Scientist: The binder covers a mostly helical surface, hydrophobic in the middle and edged with polar and charged residues, on a hemerythrin-like domain-containing protein from Myxococcaceae.

The target is: MRVASAPPFRKAPLSPAPAASPSSATAALRTAHGTLRHSLIALERCEDAGLVSALRALKPALEQNLAAKDQLYQDSAKAFERAGQPGPAQILRIFEQNMGLVSSSVRGFLASIDSAKDPRSLRDRLPTVVRVLRERMDSEERAVFPLFDRSATL

The starting binder is: MAKALKKLKKGMKKIDDEDELYKYARKFYERNTKKMLKKGGNLETVAKIQRILDYIIEILEER

Colleague: The binder meets that surface with its second and third helices. All structures and outcomes here are predictions, with no affinity measurements behind them. Each mutant is built from and compared with the baseline, the best design so far, and its mutations carry forward only if it ranks higher.

Scientist: What happens with Y29T and E30R, in the binder's helix 2?

Colleague: Y29 rests on target I94 and hydrogen-bonds to target N98, while E30 hydrogen-bonds to target Q97. Predicted affinity is far lower. T29 still touches I94, but both bonds go and R30 finds no stable partner. Losing these neighbouring interactions together may explain the drop.

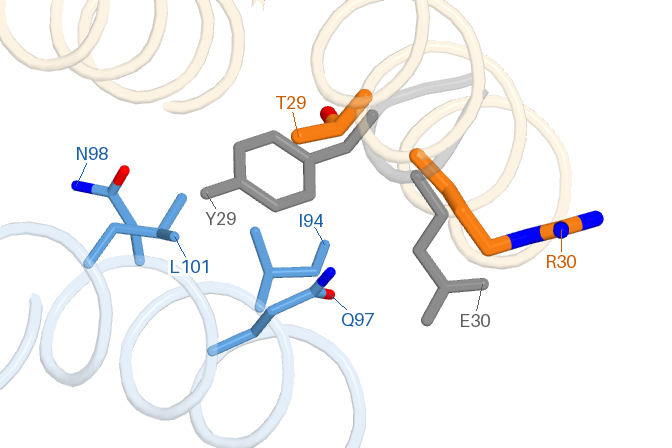
Y29T and E30R are shown with target I94, Q97, N98 and L101, with old side chains gray, new ones orange and target residues blue. Only one of the repeated predictions is pictured each time, with dashes for its possible hydrogen bonds; the text follows the consensus of the predictions, so the two can differ.

Scientist: And L37M with V46M?

Colleague: L37 in helix 2 and V46 in helix 3 both touch target L101, and V46 also meets target V102. The mutant ranks lower. M37 adds target Q97, while M46 trades L101 for target S105 and V132. Branched side chains may fit here more snugly than flexible methionines.

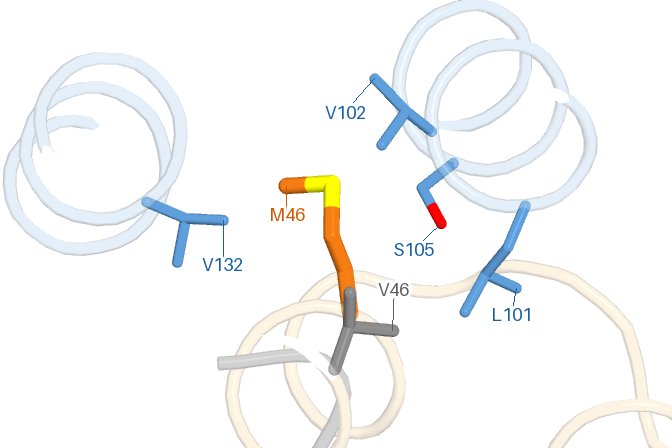
V46M is shown with target L101, V102, S105 and V132.

Scientist: What about Y22W and E61I?

Colleague: Y22 in helix 2 lies against target G87, Q90 and I91, and E61 in helix 3 forms a salt bridge with target R142. The pair is predicted to weaken binding. W22 covers the same residues, while I61 only grazes R142, so the extra bulk seemingly does not offset the lost bridge.

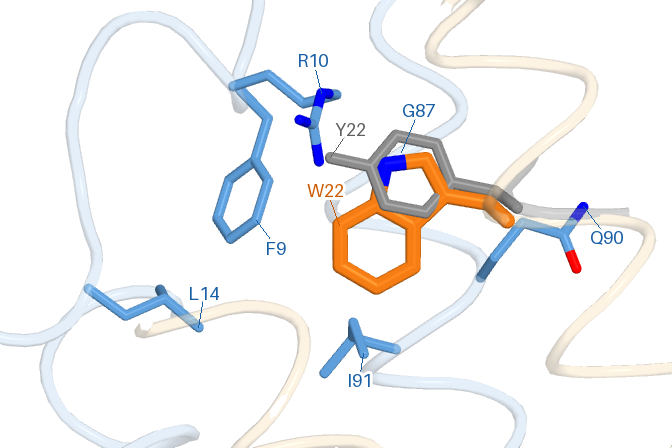
Y22W is shown with target G87, Q90 and I91.

Scientist: How do E30Y and L43K fare?

Colleague: E30 bonds to target Q97, and L43 in helix 3 touches target S105 and V129. This mutant ranks far lower. Its placement on the target is too uncertain for contacts to explain why.

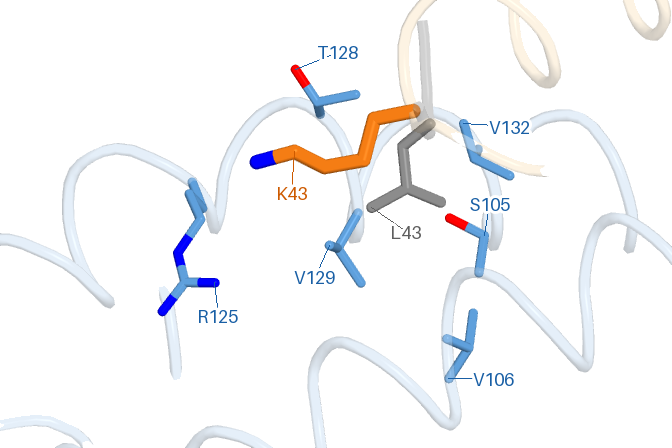
L43K is shown with target S105, R125 and V129.

Scientist: Suppose E61I comes with R51F?

Colleague: R51 in helix 3 sits near the like-charged target R131, and E61 pairs with target R142. The combination is predicted to be neutral. F51 has no lasting contact and I61 hardly any, but binder E58 now bridges to R142. That, or relief of the repulsion, may compensate for losing E61.

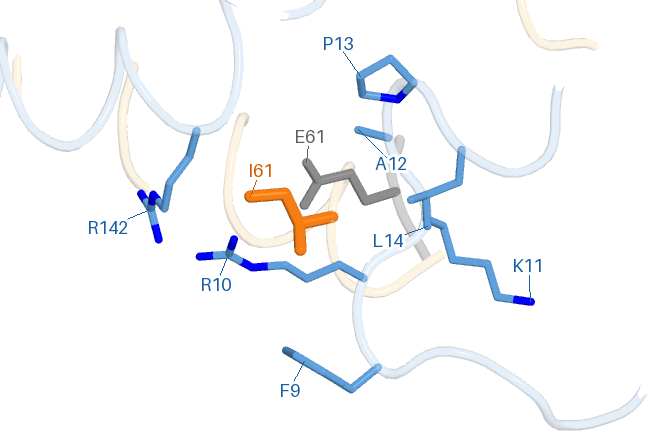
E61I is shown with target F9, L14 and R142.

Scientist: What do R26L and E30K do?

Colleague: R26 in helix 2 hydrogen-bonds to target Q90 and lies along target R93 and I94, beside E30's bond to target Q97. The mutations are predicted to be strongly deleterious. L26 still touches Q90 and I94, but both bonds vanish, and binder L37 and I49 leave target L101. The loosening appears to spread into the hydrophobic centre.

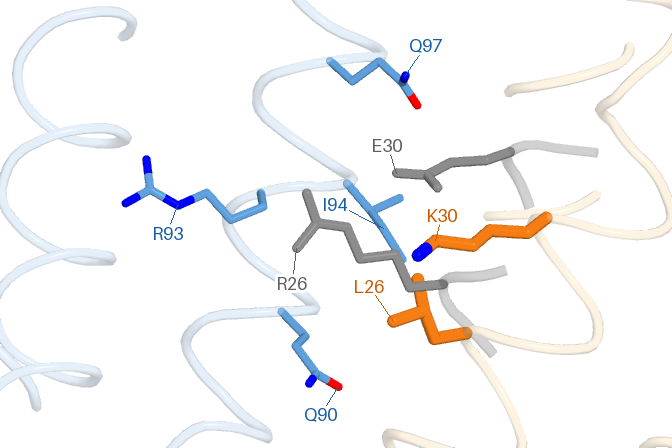
R26L and E30K are shown with target Q90, R93, I94 and Q97.

Scientist: And L43N with I57W, both in helix 3?

Colleague: L43 contacts target S105 and V129, and I57 sits against target F95 and A143. Predicted affinity is lower. N43 hydrogen-bonds to S105 but leaves V129, while W57 exchanges F95 for target I91 and R142. The original hydrophobic contacts may be worth more than their replacements.

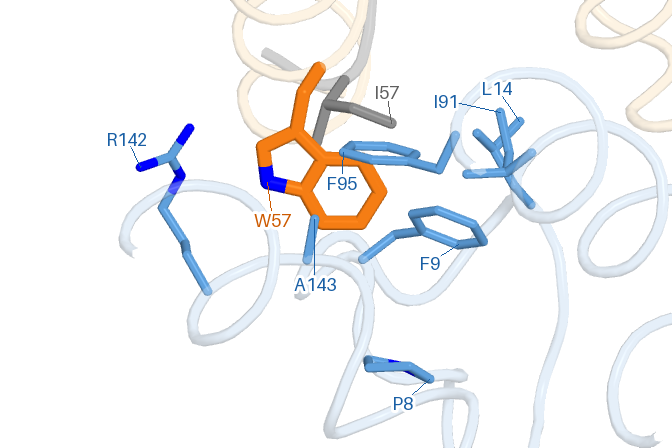
I57W is shown with target I91, F95, R142 and A143.

Scientist: What about L43E and E58D?

Colleague: L43 again starts on target S105 and V129, while E58, further along helix 3, has no regular partner. The mutant ranks higher and becomes the baseline. E43 keeps V129, touches target T128, makes a backbone hydrogen bond with S105 and forms a salt bridge with target R125. D58 bridges to target R142. Pairing acids with arginines at both ends of the helix probably helps, though neither mutation can be credited alone.

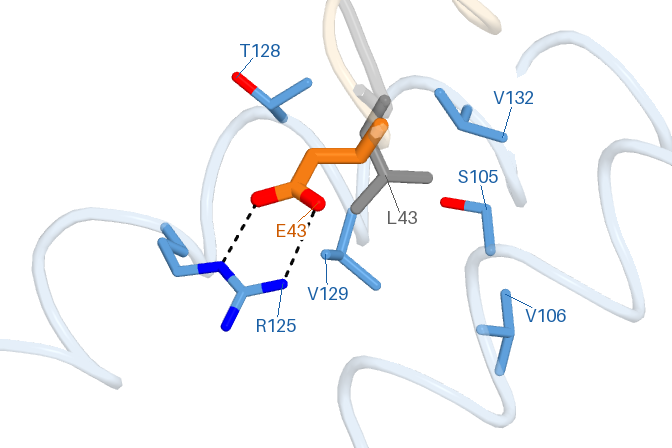
L43E is shown with target S105, R125, T128 and V129.

Scientist: How do E30H and E44Q compare with that baseline?

Colleague: There, E30 hydrogen-bonds to target Q97, and E44 in helix 3 to target T128. The change is predicted to weaken binding. H30 only brushes Q97, and Q44 touches T128 without bonding. Losing either the bonds or the negative charges could be responsible.

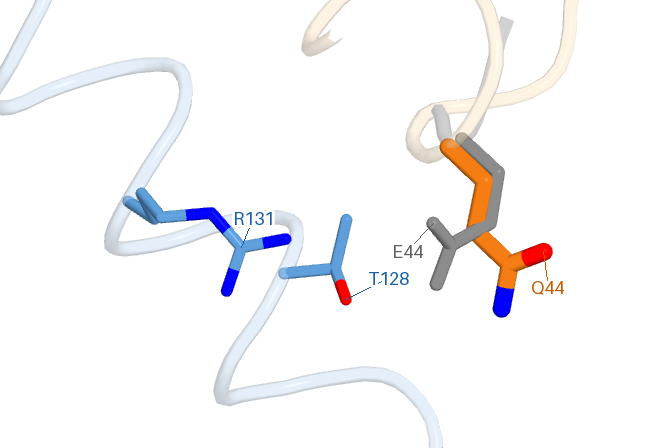
E44Q is shown with target T128 and R131.

Scientist: And R26Q with L60F?

Colleague: R26 spans target Q90, R93 and I94, and L60 in helix 3 meets target I91. Predicted affinity is much lower. F60 stays on I91, but Q26 retains only I94, and binder D19 leaves target P86. Glutamine may lack the necessary reach, although the bulkier F60 could contribute.

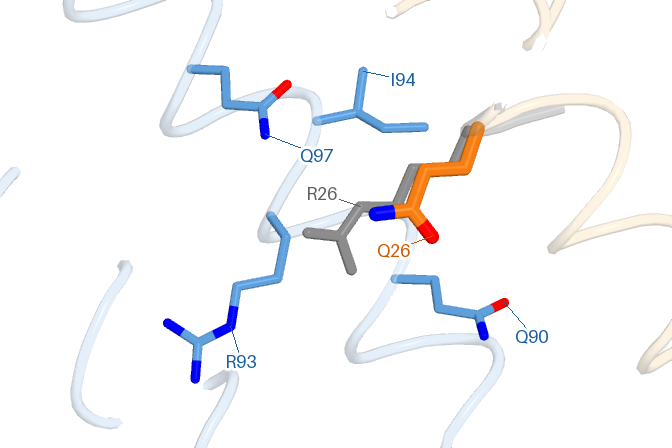
R26Q is shown with target Q90, R93 and I94.

Scientist: What comes of Y29W and Q50L?

Colleague: Y29 touches target I94 and bonds to target N98, while Q50 in helix 3 hydrogen-bonds to the backbone of target V132. This pair ranks lower. W29 spreads onto target Q97 and L101, and L50 onto target E135 and R136, but neither hydrogen bond survives. Broader contact apparently does not replace specific polar pairing.

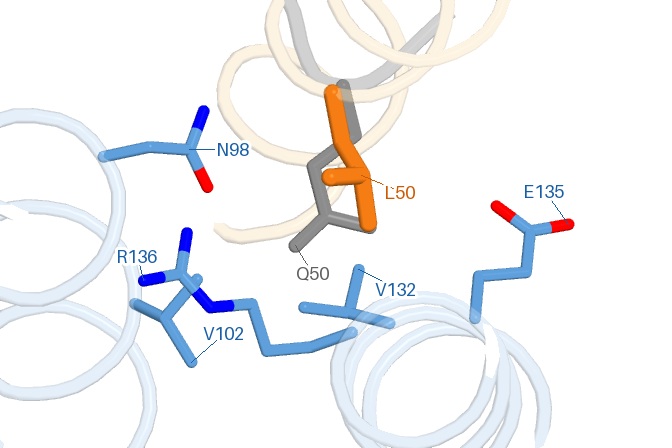
Q50L is shown with target V132, E135 and R136.

Scientist: What about E43K and D54L?

Colleague: E43 pairs with target R125, and D54, midway along helix 3, hydrogen-bonds to target S139 near the like-charged target E135. These mutations are predicted to be deleterious. K43 scarcely meets R125, and L54 rests on E135 without the S139 bond. Putting a positive charge beside an arginine is a plausible cost.

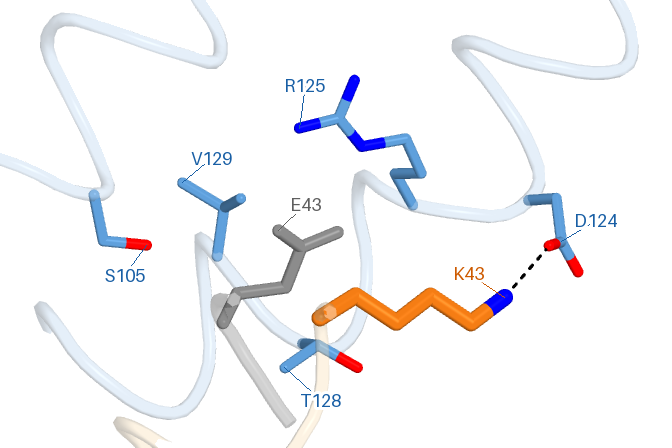
E43K is shown with target R125, T128 and V129.

Scientist: And A25L with E30M, in helix 2?

Colleague: A25 just grazes target I94, and E30 bonds to target Q97. Predicted affinity is lower. M30 makes little contact, and L25 reaches target I91 while binder L60 loses it and binder L53 loses I94. The added leucine may displace existing packing.

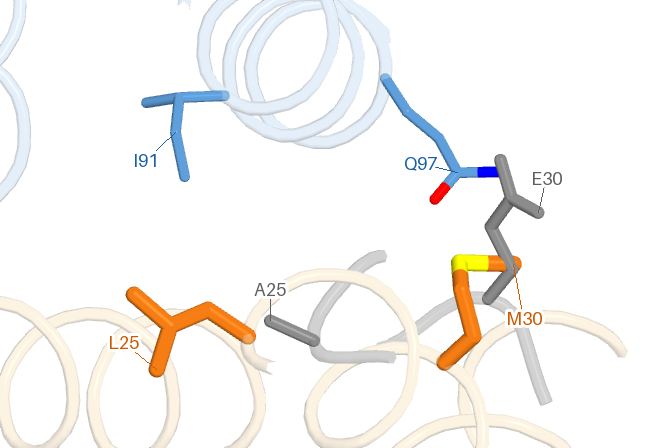
E30M and A25L are shown with target I91 and Q97.

Scientist: How do the charge reversals R26E and E44K fare?

Colleague: R26 hydrogen-bonds to target Q90, and E44 to target T128. The mutant ranks lower. E26 loses its bond and its contact with target R93, and K44 only skims T128. A new backbone hydrogen bond between binder K23 and Q90 seems insufficient to compensate.

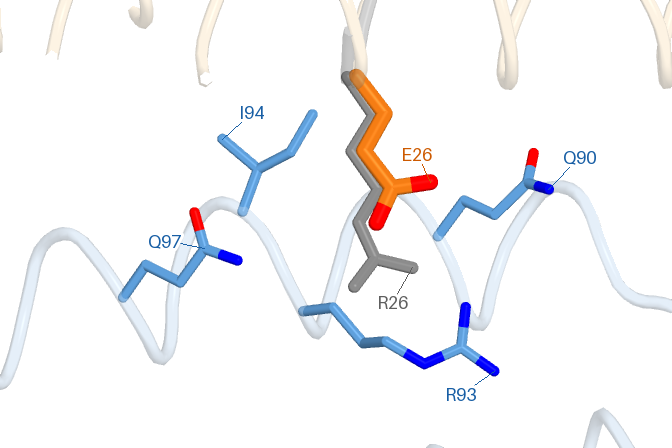
R26E is shown with target Q90, R93 and I94.

Scientist: What do Y22M and Q50N do?

Colleague: In the baseline, Y22 touches target F9, G87, Q90 and I91, and Q50 bonds to the backbone of target V132. The pair is predicted to strengthen binding and joins the baseline. M22 keeps those contacts and adds target P88, while N50 hydrogen-bonds to target N98, also the partner of binder Y29. A more adaptable fit at 22, a second bond to N98, or both may outweigh the hydrogen bonds lost to target S105 and S139.

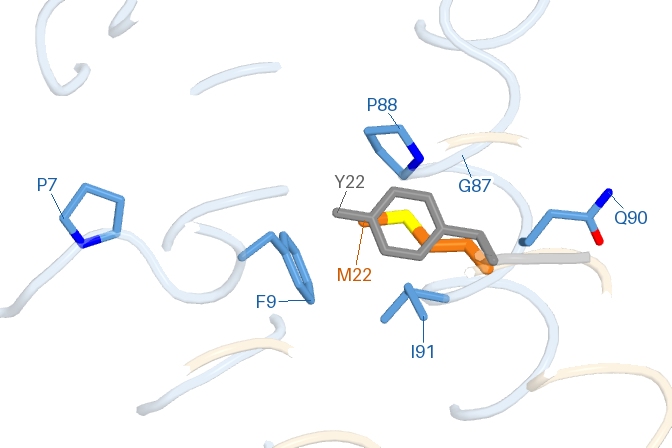
Y22M is shown with target F9, G87, P88, Q90 and I91.

Scientist: And A47H with Y55K, in helix 3?

Colleague: A47 lightly touches target T128, R131 and V132, and Y55 has no persistent contact. Predicted affinity is about the same, so the baseline stays. H47 lies against R131, and both it and binder N50 hydrogen-bond to target E135. These bonds may merely replace ones made with water.

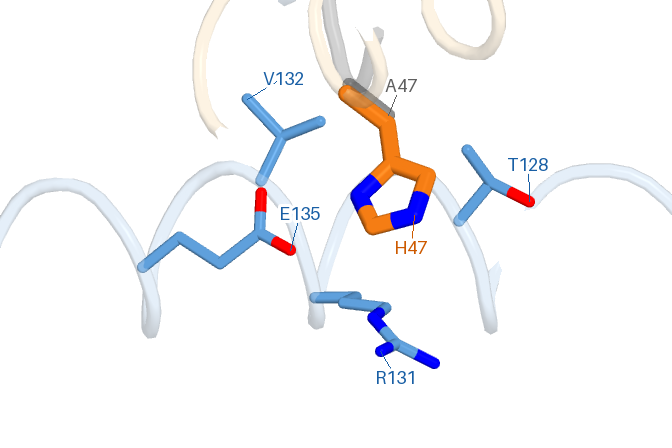
A47H is shown with target T128, R131, V132 and E135.

Scientist: What about K7D and E30Q?

Colleague: K7 in helix 1 has no stable target partner, and E30 bonds to target Q97. The mutant is predicted to be neutral. Q30 hardly reaches Q97, but binder Y29 now touches it. The E30 hydrogen bond thus looks dispensable here, so its loss alone is unlikely to explain the earlier results at this position.

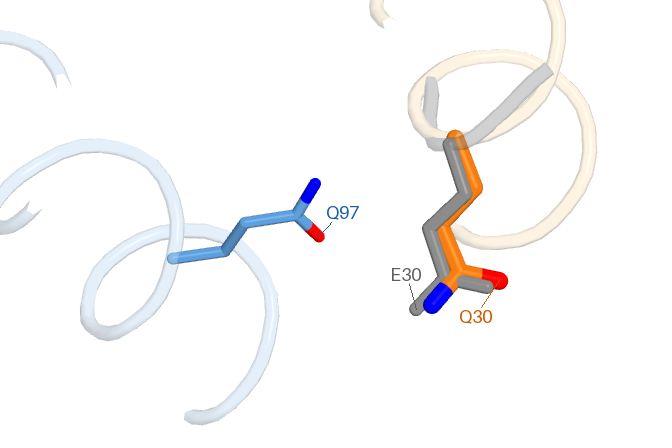
E30Q is shown with target Q97.

Scientist: How do N50Y and R63Q fare?

Colleague: N50 bonds to target N98, while R63, at the binder's tail, holds no lasting contact. They are predicted to weaken binding greatly. Y50 bonds instead to target S139 and the backbone of target E135 and R136, and Q63 only brushes target A6 and R10. Binder Y29 and E30 lose their bonds to target N98 and Q97, suggesting that the large ring unsettles helix 2.

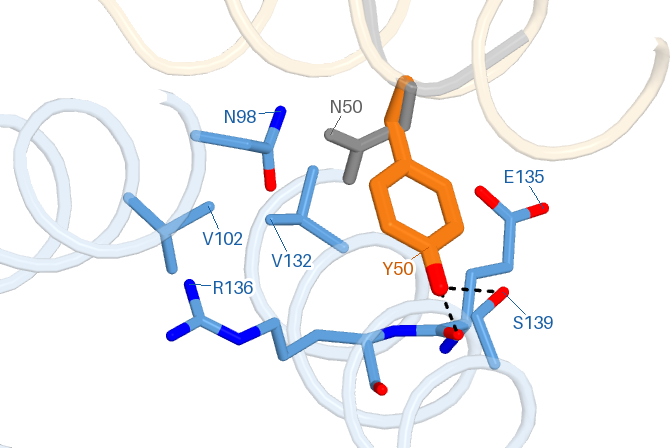
N50Y is shown with target N98, E135, R136 and S139.

Scientist: Which design is best overall?

Colleague: The one carrying Y22M, L43E, Q50N and E58D. It ranks far higher than the start, and its interface is predicted with confidence.

Its sequence is: MAKALKKLKKGMKKIDDEDELMKYARKFYERNTKKMLKKGGNEETVAKINRILDYIIDILEER

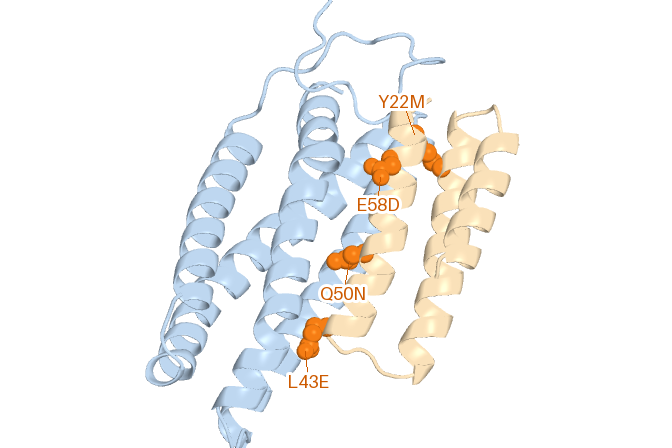
The final complex is shown with the target pale blue, the binder pale orange and the side chains that differ from the start as orange spheres.

Scientist: So what does this target want from a binder?

Colleague: The mutations come in pairs, so single-position preferences are inferences. The predictions favor moderately sized hydrophobic side chains across the centre: binder L37, V46 and I49 on target L101, binder L53 and I57 on target F95, and binder M22 and L60 on target I91. They also favor well-placed hydrogen bonds, with binder Y29 and a short amide at 50 sharing target N98, and the long binder R26 reaching target Q90. Along helix 3 they favor acids, with binder E43 facing target R125, E44 bonding to target T128, and D58 and E61 sharing target R142. Binder position 30 appears to accept glutamate or glutamine.

The predictions disfavor designs that replace R26, put positive charges at binder positions 30, 43 or 44, or introduce tryptophan at 22, 29 or 57 or tyrosine at 50. On this surface they favor matched size, charge and hydrogen bonding over simply touching more of the target.